Nanobody substitutions at a helical site on a secretion activating protein

A helix-borne glutamate, flanked by leucines and a valine, marked the site examined on the secretion activating protein of Enterobacteriaceae. The binder was a nanobody of 113 residues. All structures were generated by a model, and binding effects were predicted from those interfaces rather than measured.

Target sequence: MNPIIDGIIALEGGYVFNPKDKGGATHWGITEATARAHGYAGDMRDLTRTEAYAILEEDYWIKPGFDVISTLSWPVSFELCDAAVNIGAYHPSAWLQRWLNVFNHEGKRYPDIHVDGNIGPRTLAALEHYLVRRGQEGEAVLVKALNCSQGEYYLNVAEKTTTTNNLFMAGLRIE

Starting nanobody: DVQLVESGGGLVQPGGSLRLSCAASESDFRLSFMAWYRQGPGEQRELVAVIGPLGGTDYADSVKGRFTISRDNAKNMVYLLMSNLRPEDTAVYYCNRWDGGPWGQGTQVTVSS

This is the structural model for those sequences.
């Protein structure tokens, strides 16, 4: 069970439809477009909590590889997923790769990995080596580093979108 | 219920080798970082080696190049191969989860000069 996904479902709750909203109907935090992309053909009012959970889990936990990260570190996987539900998985995954490169003692502990935003065997090996070396203290440092990257990302978005205070405030709430 | 059983210790001459074994319960082993520790006479317990669930390892500087930690996930076993043993390696050796837990009785390694 992923508490981030459960939290989305709990907060979004009910069926919402605003004719002026480009996203269409929403239920459990799932837009109609997303539900259709996952093969759901029914009425959005009838989308079950279990179906919504499976859709969100596939997009924000399994496809990005955060489920595999969680076998090494639940706190790191949680932080990545928390960022990804708001901004997609590319940036959080790339931040992880960049911080692992920074923390490898110029390659002495493990080699630099390719920063491509795809969590594969090389990223997993680097994370494992980081954790066997640094333990729980290093785990906490890595989570804080990811939070710093997220904060910088939202600051940059706010600076570029001078008229869009709504996006900036939404990002801060999720942080 | 957690049970860690260390074995394989003994008396050995300097330069010799020993292989320690740690049997762990299935529930504690599969997703855990596992470690070997040692405690010499009058000393605090110290970390010797760590192995992650995917097989990545790290070692204390004092044992690098001489000790090898390994695991067999199918058998819920962790091993420590000790080579080129020195008198300062004399200690009771323990295995445990990296994040802690109940200690077993350990296995005595004695390297006589």
């Amino acid at each position: 069970m992923n508490p981030i996904i459960d939290g989305i479902i709990a907060l979004e709750g009910g069926y919402v439809f605003n004719p002026k909203d480009k996203g269409g109907a929403t239920h459990w935090g799932i837009t109609e477009a997303t539900a259709r992309a996952h093969g759901y053909a029914g009425d959005m009012r009838d989308l079950t909590r279990t179906e919504a959970y499976a859709i969100l889990e596939e997009d924000y936990w399994i496809k990005p590889g955060f489920d595999v990260i969680s076998t090494l570190s639940w706190p790191v996987s949680f932080e990545l997923c928390d960022a990804a539900v708001n901004i997609g998985a590319y940036h959080p995954s790339a931040w992880l790769q960049r911080w692992l490169n920074v923390f490898n003692h110029e390659g002495k502990r493990y080699p630099d990995i390719h920063v491509d935003g795809n969590i594969g065997p090389r990223t997993l090996a680097a994370l494992e080596h980081y954790l066997v070396r640094r333990g729980q203290e290093g785990e906490a440092v890595l989570v804080k580093a990811l939070n710093c990257s997220q904060g910088e990302y939202y600051l940059n978005v706010a600076e570029k979108t001078t008229t869009t205070n709504n996006l900036f405030m939404a990002g801060l709430r999720i942080e | 219920d957690v049970q860690l059983v260390e074995s394989g210790g003994g008396l050995v001459q300097p330069g010799g080798s020993l292989r320690l074994s740690c049997a762990a319960s299935e529930s504690d082993f599969r997703l855990s970082f596992m470690a070997w520790y040692r405690q010499g006479p009058g000393e605090q317990r110290e970390l010797v080696a760590v192995i992650g669930p995917l097989g990545g390892t790290d070692y204390a500087d004092s044992v690098k190049g001489r000790f090898t930690i390994s695991r067999d996930n199918a058998k819920n076993m962790v091993y420590l191969l000790m080579s080129n043993l020195r008198p300062e390696d004399t200690a009771v050796y323990y295995c445990n989860r990296w994040d802690g837990g109940p200690w077993g009785q350990g296995t005595q390694v004695t390297v006589s000069s």

Numbering ran sequentially along each chain, without an antibody numbering scheme. The glutamate, target E128, initially formed hydrogen bonds with the backbone of nanobody L54, G55 and G56 in CDR2. Nearby, F33 in CDR1 lay against target L72, E128, L131 and V132. Each step altered the nanobody and was compared with the baseline, the best design up to that point.

The first step, G56A in CDR2, was predicted to make the nanobody bind much more tightly. Alanine kept the backbone hydrogen bond to target E128 and added contact with E128, H129 and V132, suggesting that its methyl group filled a small gap against the helix. This variant became the baseline.

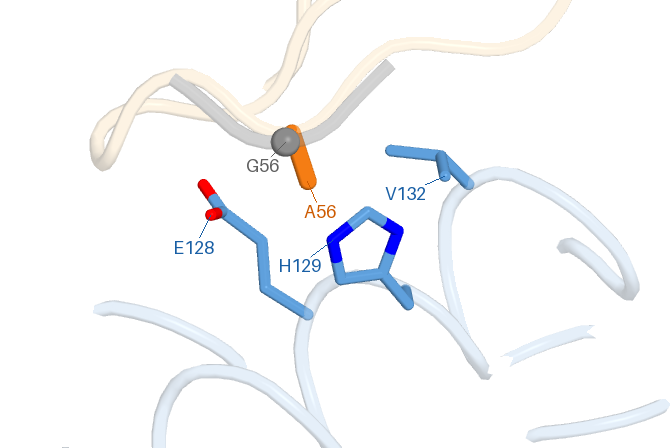
G56A beside target E128, H129 and V132, with the old side chain gray, the new one orange and target residues blue. The close-ups each come from a single predicted structure, whose polar contacts are dashed; the text goes by what most predictions agree on, which may be fewer bonds.

With D58L in CDR2, binding was predicted to be much weaker. Aspartate had touched target V132 and R133 and formed a salt bridge with the arginine. Leucine cannot pair with that charge, which may explain why the variant could not be placed reliably. D58 stayed.

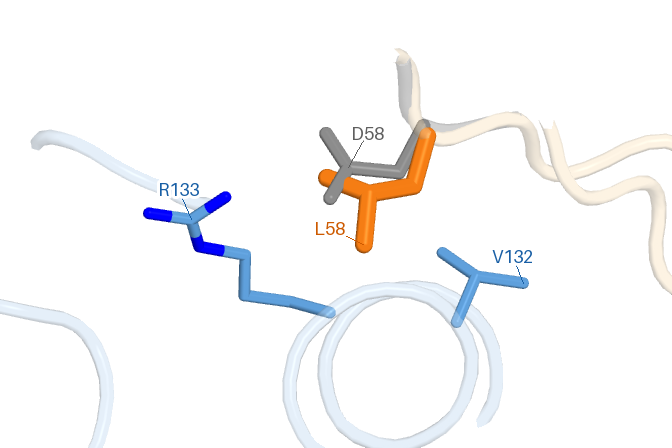
D58L overlaid on the earlier pose, near target V132 and R133.

The CDR3 substitution D99S gave a design predicted to bind more tightly, and it was adopted. Aspartate had only grazed target Q136, and serine made no consistent contact, so the contacts did not explain the gain.

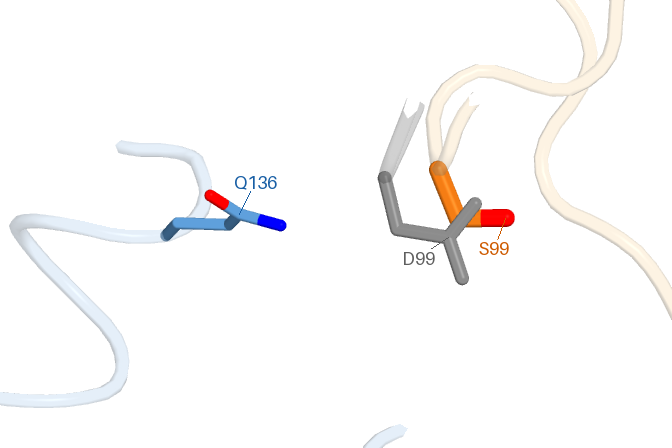
D99S near target Q136.

A56R was predicted to bind much more weakly and was discarded. The snug fit of alanine against target E128, H129 and V132 gave way to an uncertain binding arrangement. The space that accepted a methyl group was probably too small for arginine, despite the neighboring acid.

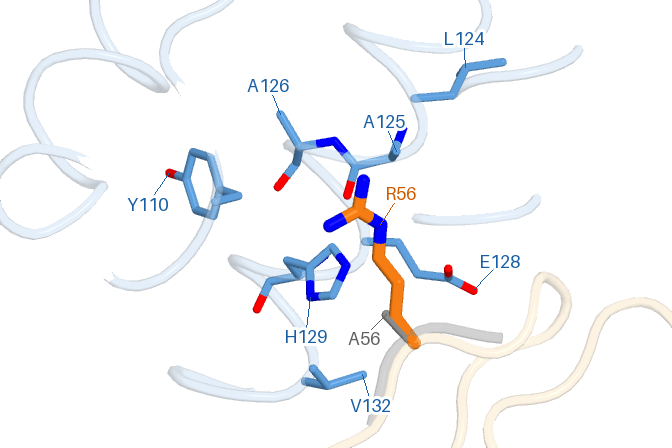
A56R overlaid on the earlier pose, with target residues including E128, H129 and V132.

The next step combined P53F and L54I in CDR2, and the variant was predicted to bind far more weakly. Both original residues had rested on target L72, with L54 also contacting E128. No dependable complex emerged. A bulky ring or branching near the backbone could have disturbed the loop, but the effects were not separable, and neither substitution was kept.

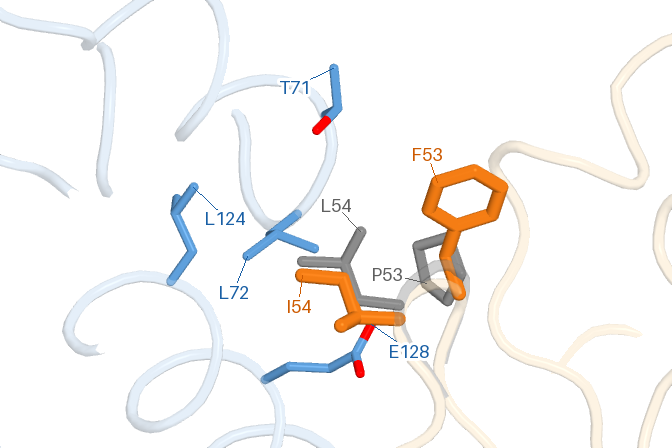
P53F and L54I near target T71, L72, L124 and E128.

L54G alone also gave much weaker predicted binding. The backbone hydrogen bond to target E128 survived, but the contacts that leucine had made with L72 and E128 disappeared. The hydrogen bond apparently needed support from a side chain, and leucine was retained.

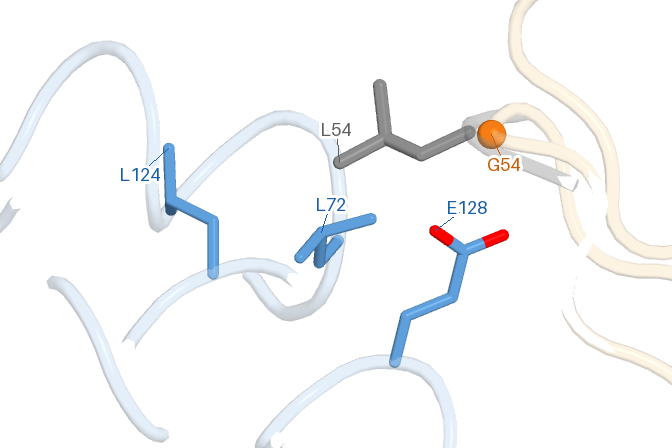
L54G near target L72, L124 and E128.

A nanobody carrying P53Y was predicted to bind much more weakly. Tyrosine gained a backbone hydrogen bond to target E128 but lost proline's contact with L72. Proline stayed, its compact, rigid ring perhaps suiting this turn better than an aromatic group.

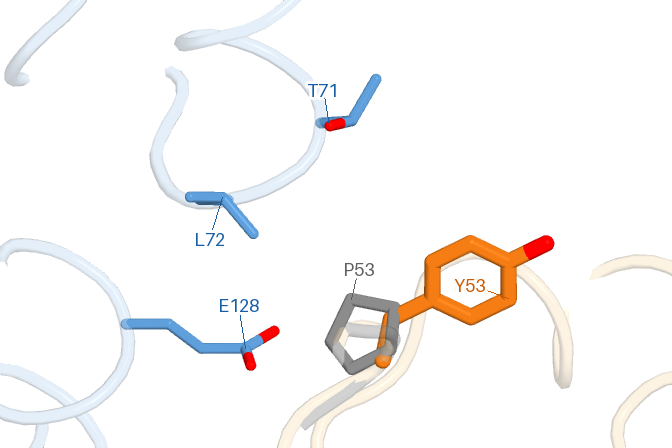
P53Y near target T71, L72 and E128.

L54R in CDR2 and W98Y in CDR3 together yielded a design predicted to bind more tightly. Arginine preserved leucine's contacts with target L72 and E128, including the backbone hydrogen bond, plausibly helped by its long aliphatic stem. Tryptophan had by then lain against target L131, V132 and G135; tyrosine gave up L131 but added a hydrogen bond to the V132 backbone. Framework K64 also no longer sat near the similarly charged target R133. The gain could not be assigned to either substitution, and both entered the baseline.

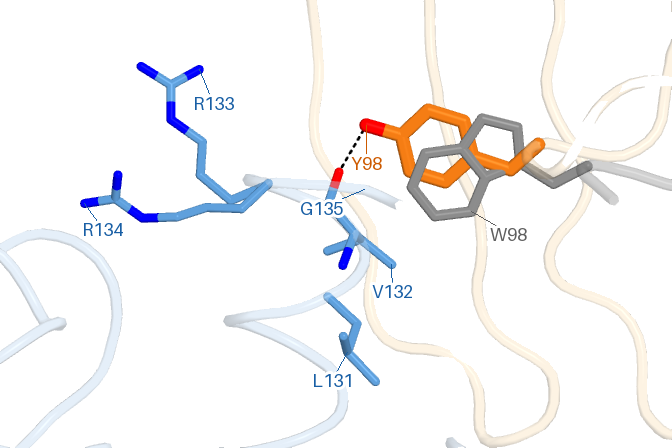
W98Y beside target L131, V132, R133, R134 and G135.

After Y98L, the nanobody was predicted to bind far more weakly. Leucine merely brushed target L131 and G135, losing tyrosine's hydrogen bond and close fit against V132 and G135. The position seemed to need the reach of an aromatic ring, and tyrosine remained.

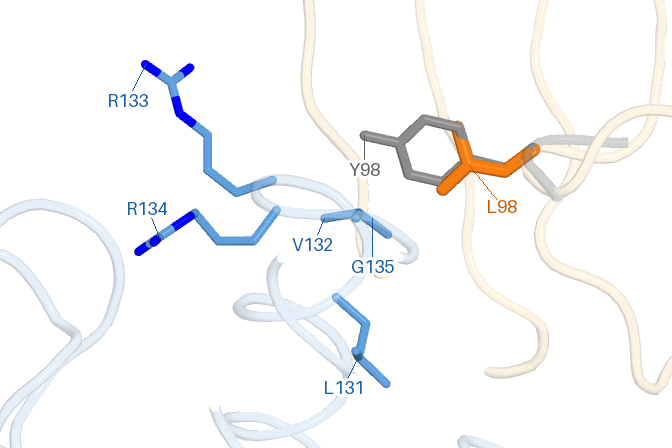
Y98L beside target L131, V132 and G135.

The CDR2 pair V50I and R54E was predicted to weaken binding greatly and was rejected. Valine had contacted target V132, and arginine L72 and E128, but the variant had no reliable placement. Repulsion between the new glutamate and E128 was one possible cause, and crowding by isoleucine another.

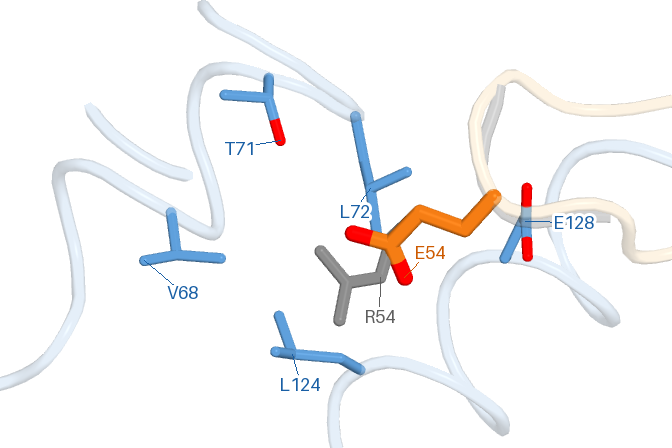
R54E overlaid on the earlier pose, with target residues including L72 and E128.

T57S in CDR2 left predicted binding essentially unchanged. Both residues only skimmed target H129 and V132, so the threonine methyl group probably mattered little, although nanobody A56 lost its contact with V132. The baseline was kept.

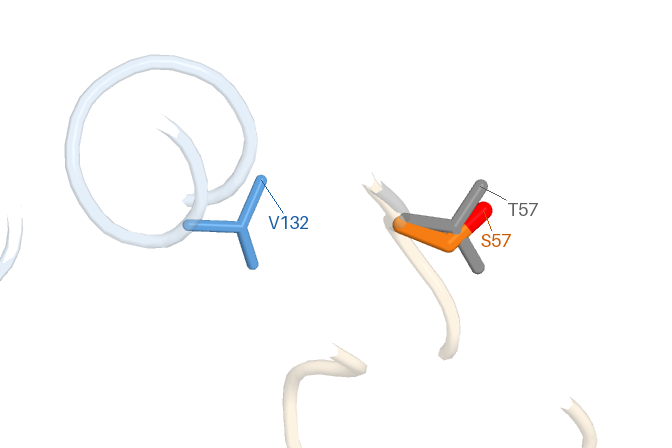
T57S near target V132.

In CDR1, F33W produced a variant predicted to bind much more weakly. Phenylalanine had nestled among target L72, E128, L131 and V132, whereas the tryptophan variant could not be positioned with confidence. The larger ring system may not have fitted this mostly nonpolar patch, and F33 was retained.

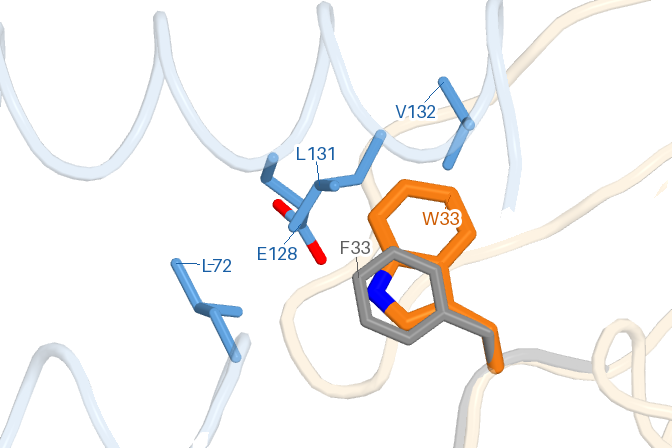
F33W overlaid on the earlier pose, among target L72, E128, L131 and V132.

L31Y in CDR1 with G52D in CDR2 was likewise predicted to bind much more weakly. Leucine had rested on target T71, while glycine lay just within reach of E128 and V132. The modelled complex became unreliable, possibly through added bulk at either position or an acid beside E128. Neither substitution was carried forward.

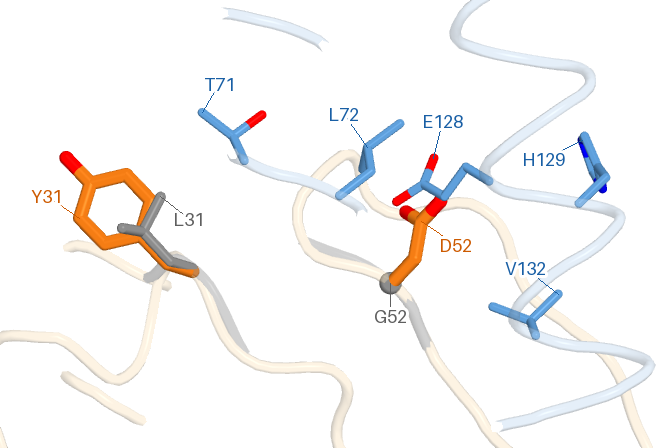
L31Y and G52D overlaid on the earlier pose, with target residues including T71, E128 and V132.

S99V made predicted binding much weaker and was dropped. Valine sat against target Q136, which serine had at most grazed, and nanobody K64 was no longer near the positive target R109. Both changes looked favorable, so the contacts did not account for the result.

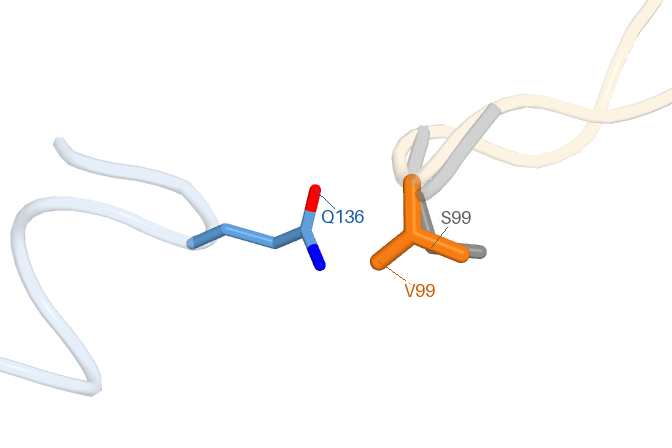
S99V near target Q136.

When F33K and D58S were introduced together, the nanobody was predicted to bind far more weakly, with no trustworthy arrangement on the target. The pair put a charge where phenylalanine had covered target L72, L131 and V132, and removed the acid that paired with R133. Either could have been responsible, and both were discarded.

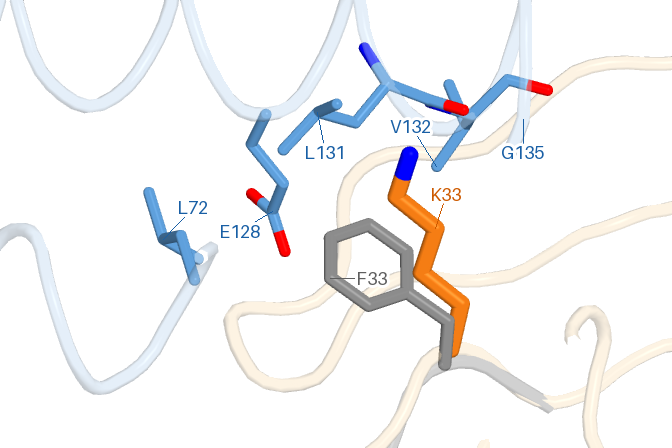
F33K overlaid on the earlier pose, with target residues including L72, L131 and V132.

The R54Y variant was predicted to bind about as tightly as the baseline. Tyrosine maintained the contacts with target L72 and E128, including the backbone hydrogen bond, and added contact and a hydrogen bond with T71. A positive charge therefore seemed dispensable here. Arginine stayed.

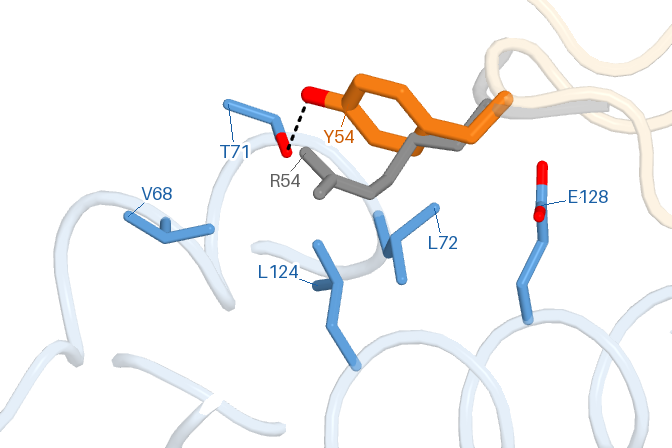
R54Y beside target residues including T71, L72 and E128.

G52N was predicted to make the nanobody bind much more weakly and was not adopted. Glycine had made only glancing contact with target E128 and V132, yet even this neutral replacement left the complex poorly defined, suggesting little room for a side chain.

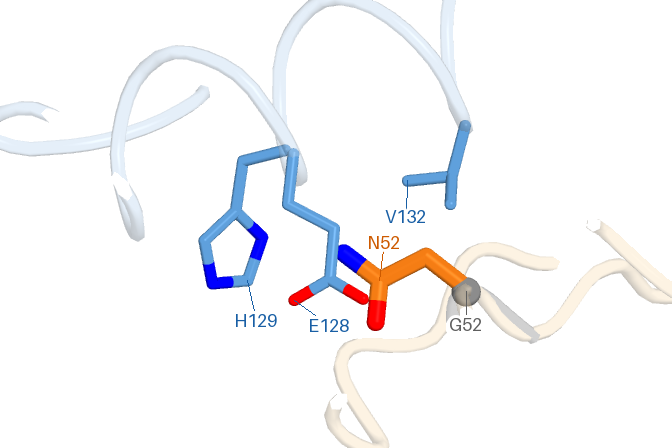
G52N overlaid on the earlier pose, near target E128, H129 and V132.

G52R also led to much weaker predicted binding, with no credible placement, and glycine was retained. Acidic, neutral and basic replacements had all fared badly, the acidic one alongside L31Y. This pointed to tight space near target E128 and V132, or a backbone shape requiring glycine, rather than to charge.

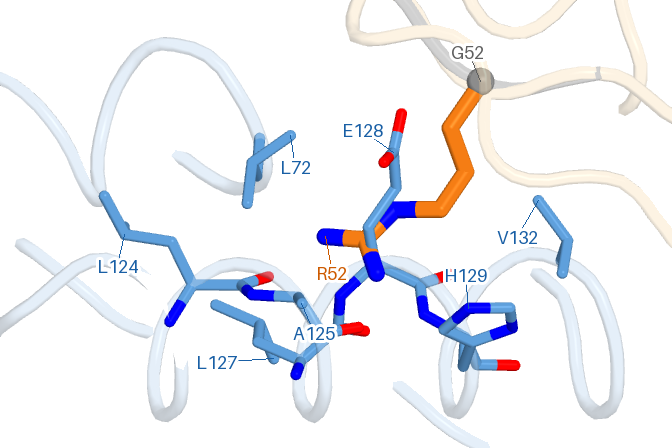
G52R overlaid on the earlier pose, with target residues including E128, H129 and V132.

The best design overall carried L54R, G56A, W98Y and D99S. It was predicted to bind much more tightly than the starting nanobody, and its interface was modelled with confidence.

Final nanobody: DVQLVESGGGLVQPGGSLRLSCAASESDFRLSFMAWYRQGPGEQRELVAVIGPRGATDYADSVKGRFTISRDNAKNMVYLLMSNLRPEDTAVYYCNRYSGGPWGQGTQVTVSS

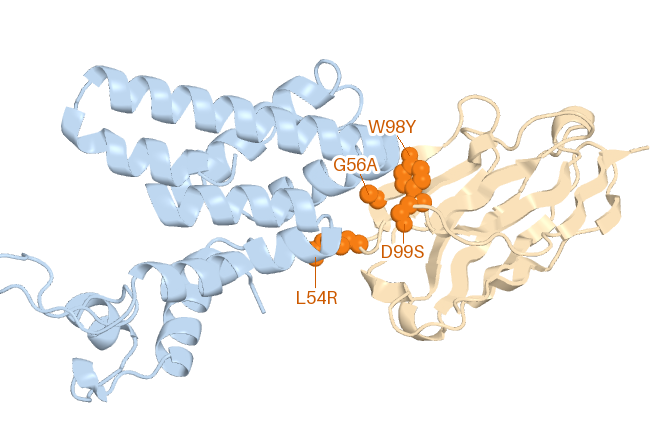
The final complex, with the target pale blue, the nanobody pale orange and side chains that differ from the start as orange spheres.

The predictions favored a binder that presented the backbone of positions 54 to 56 to target E128 and covered the nonpolar surface of L72, L131 and V132. On the nanobody, this meant phenylalanine at 33, glycine at 52, proline at 53 and alanine at 56, with L31 and V50 supplying further contact. Position 54 accepted leucine, arginine or tyrosine, all able to lie against target L72 and E128. Aspartate was preferred at 58, opposite target R133, as was an aromatic residue at 98, where tyrosine reached the target V132 backbone. Serine was favored at 99 for unclear reasons, while 57 tolerated serine or threonine. The predictions argued against extra bulk at 33, 52 and 53, a long side chain at 56, glycine at 54, leucine at 98, valine at 99 and loss of the acid at 58.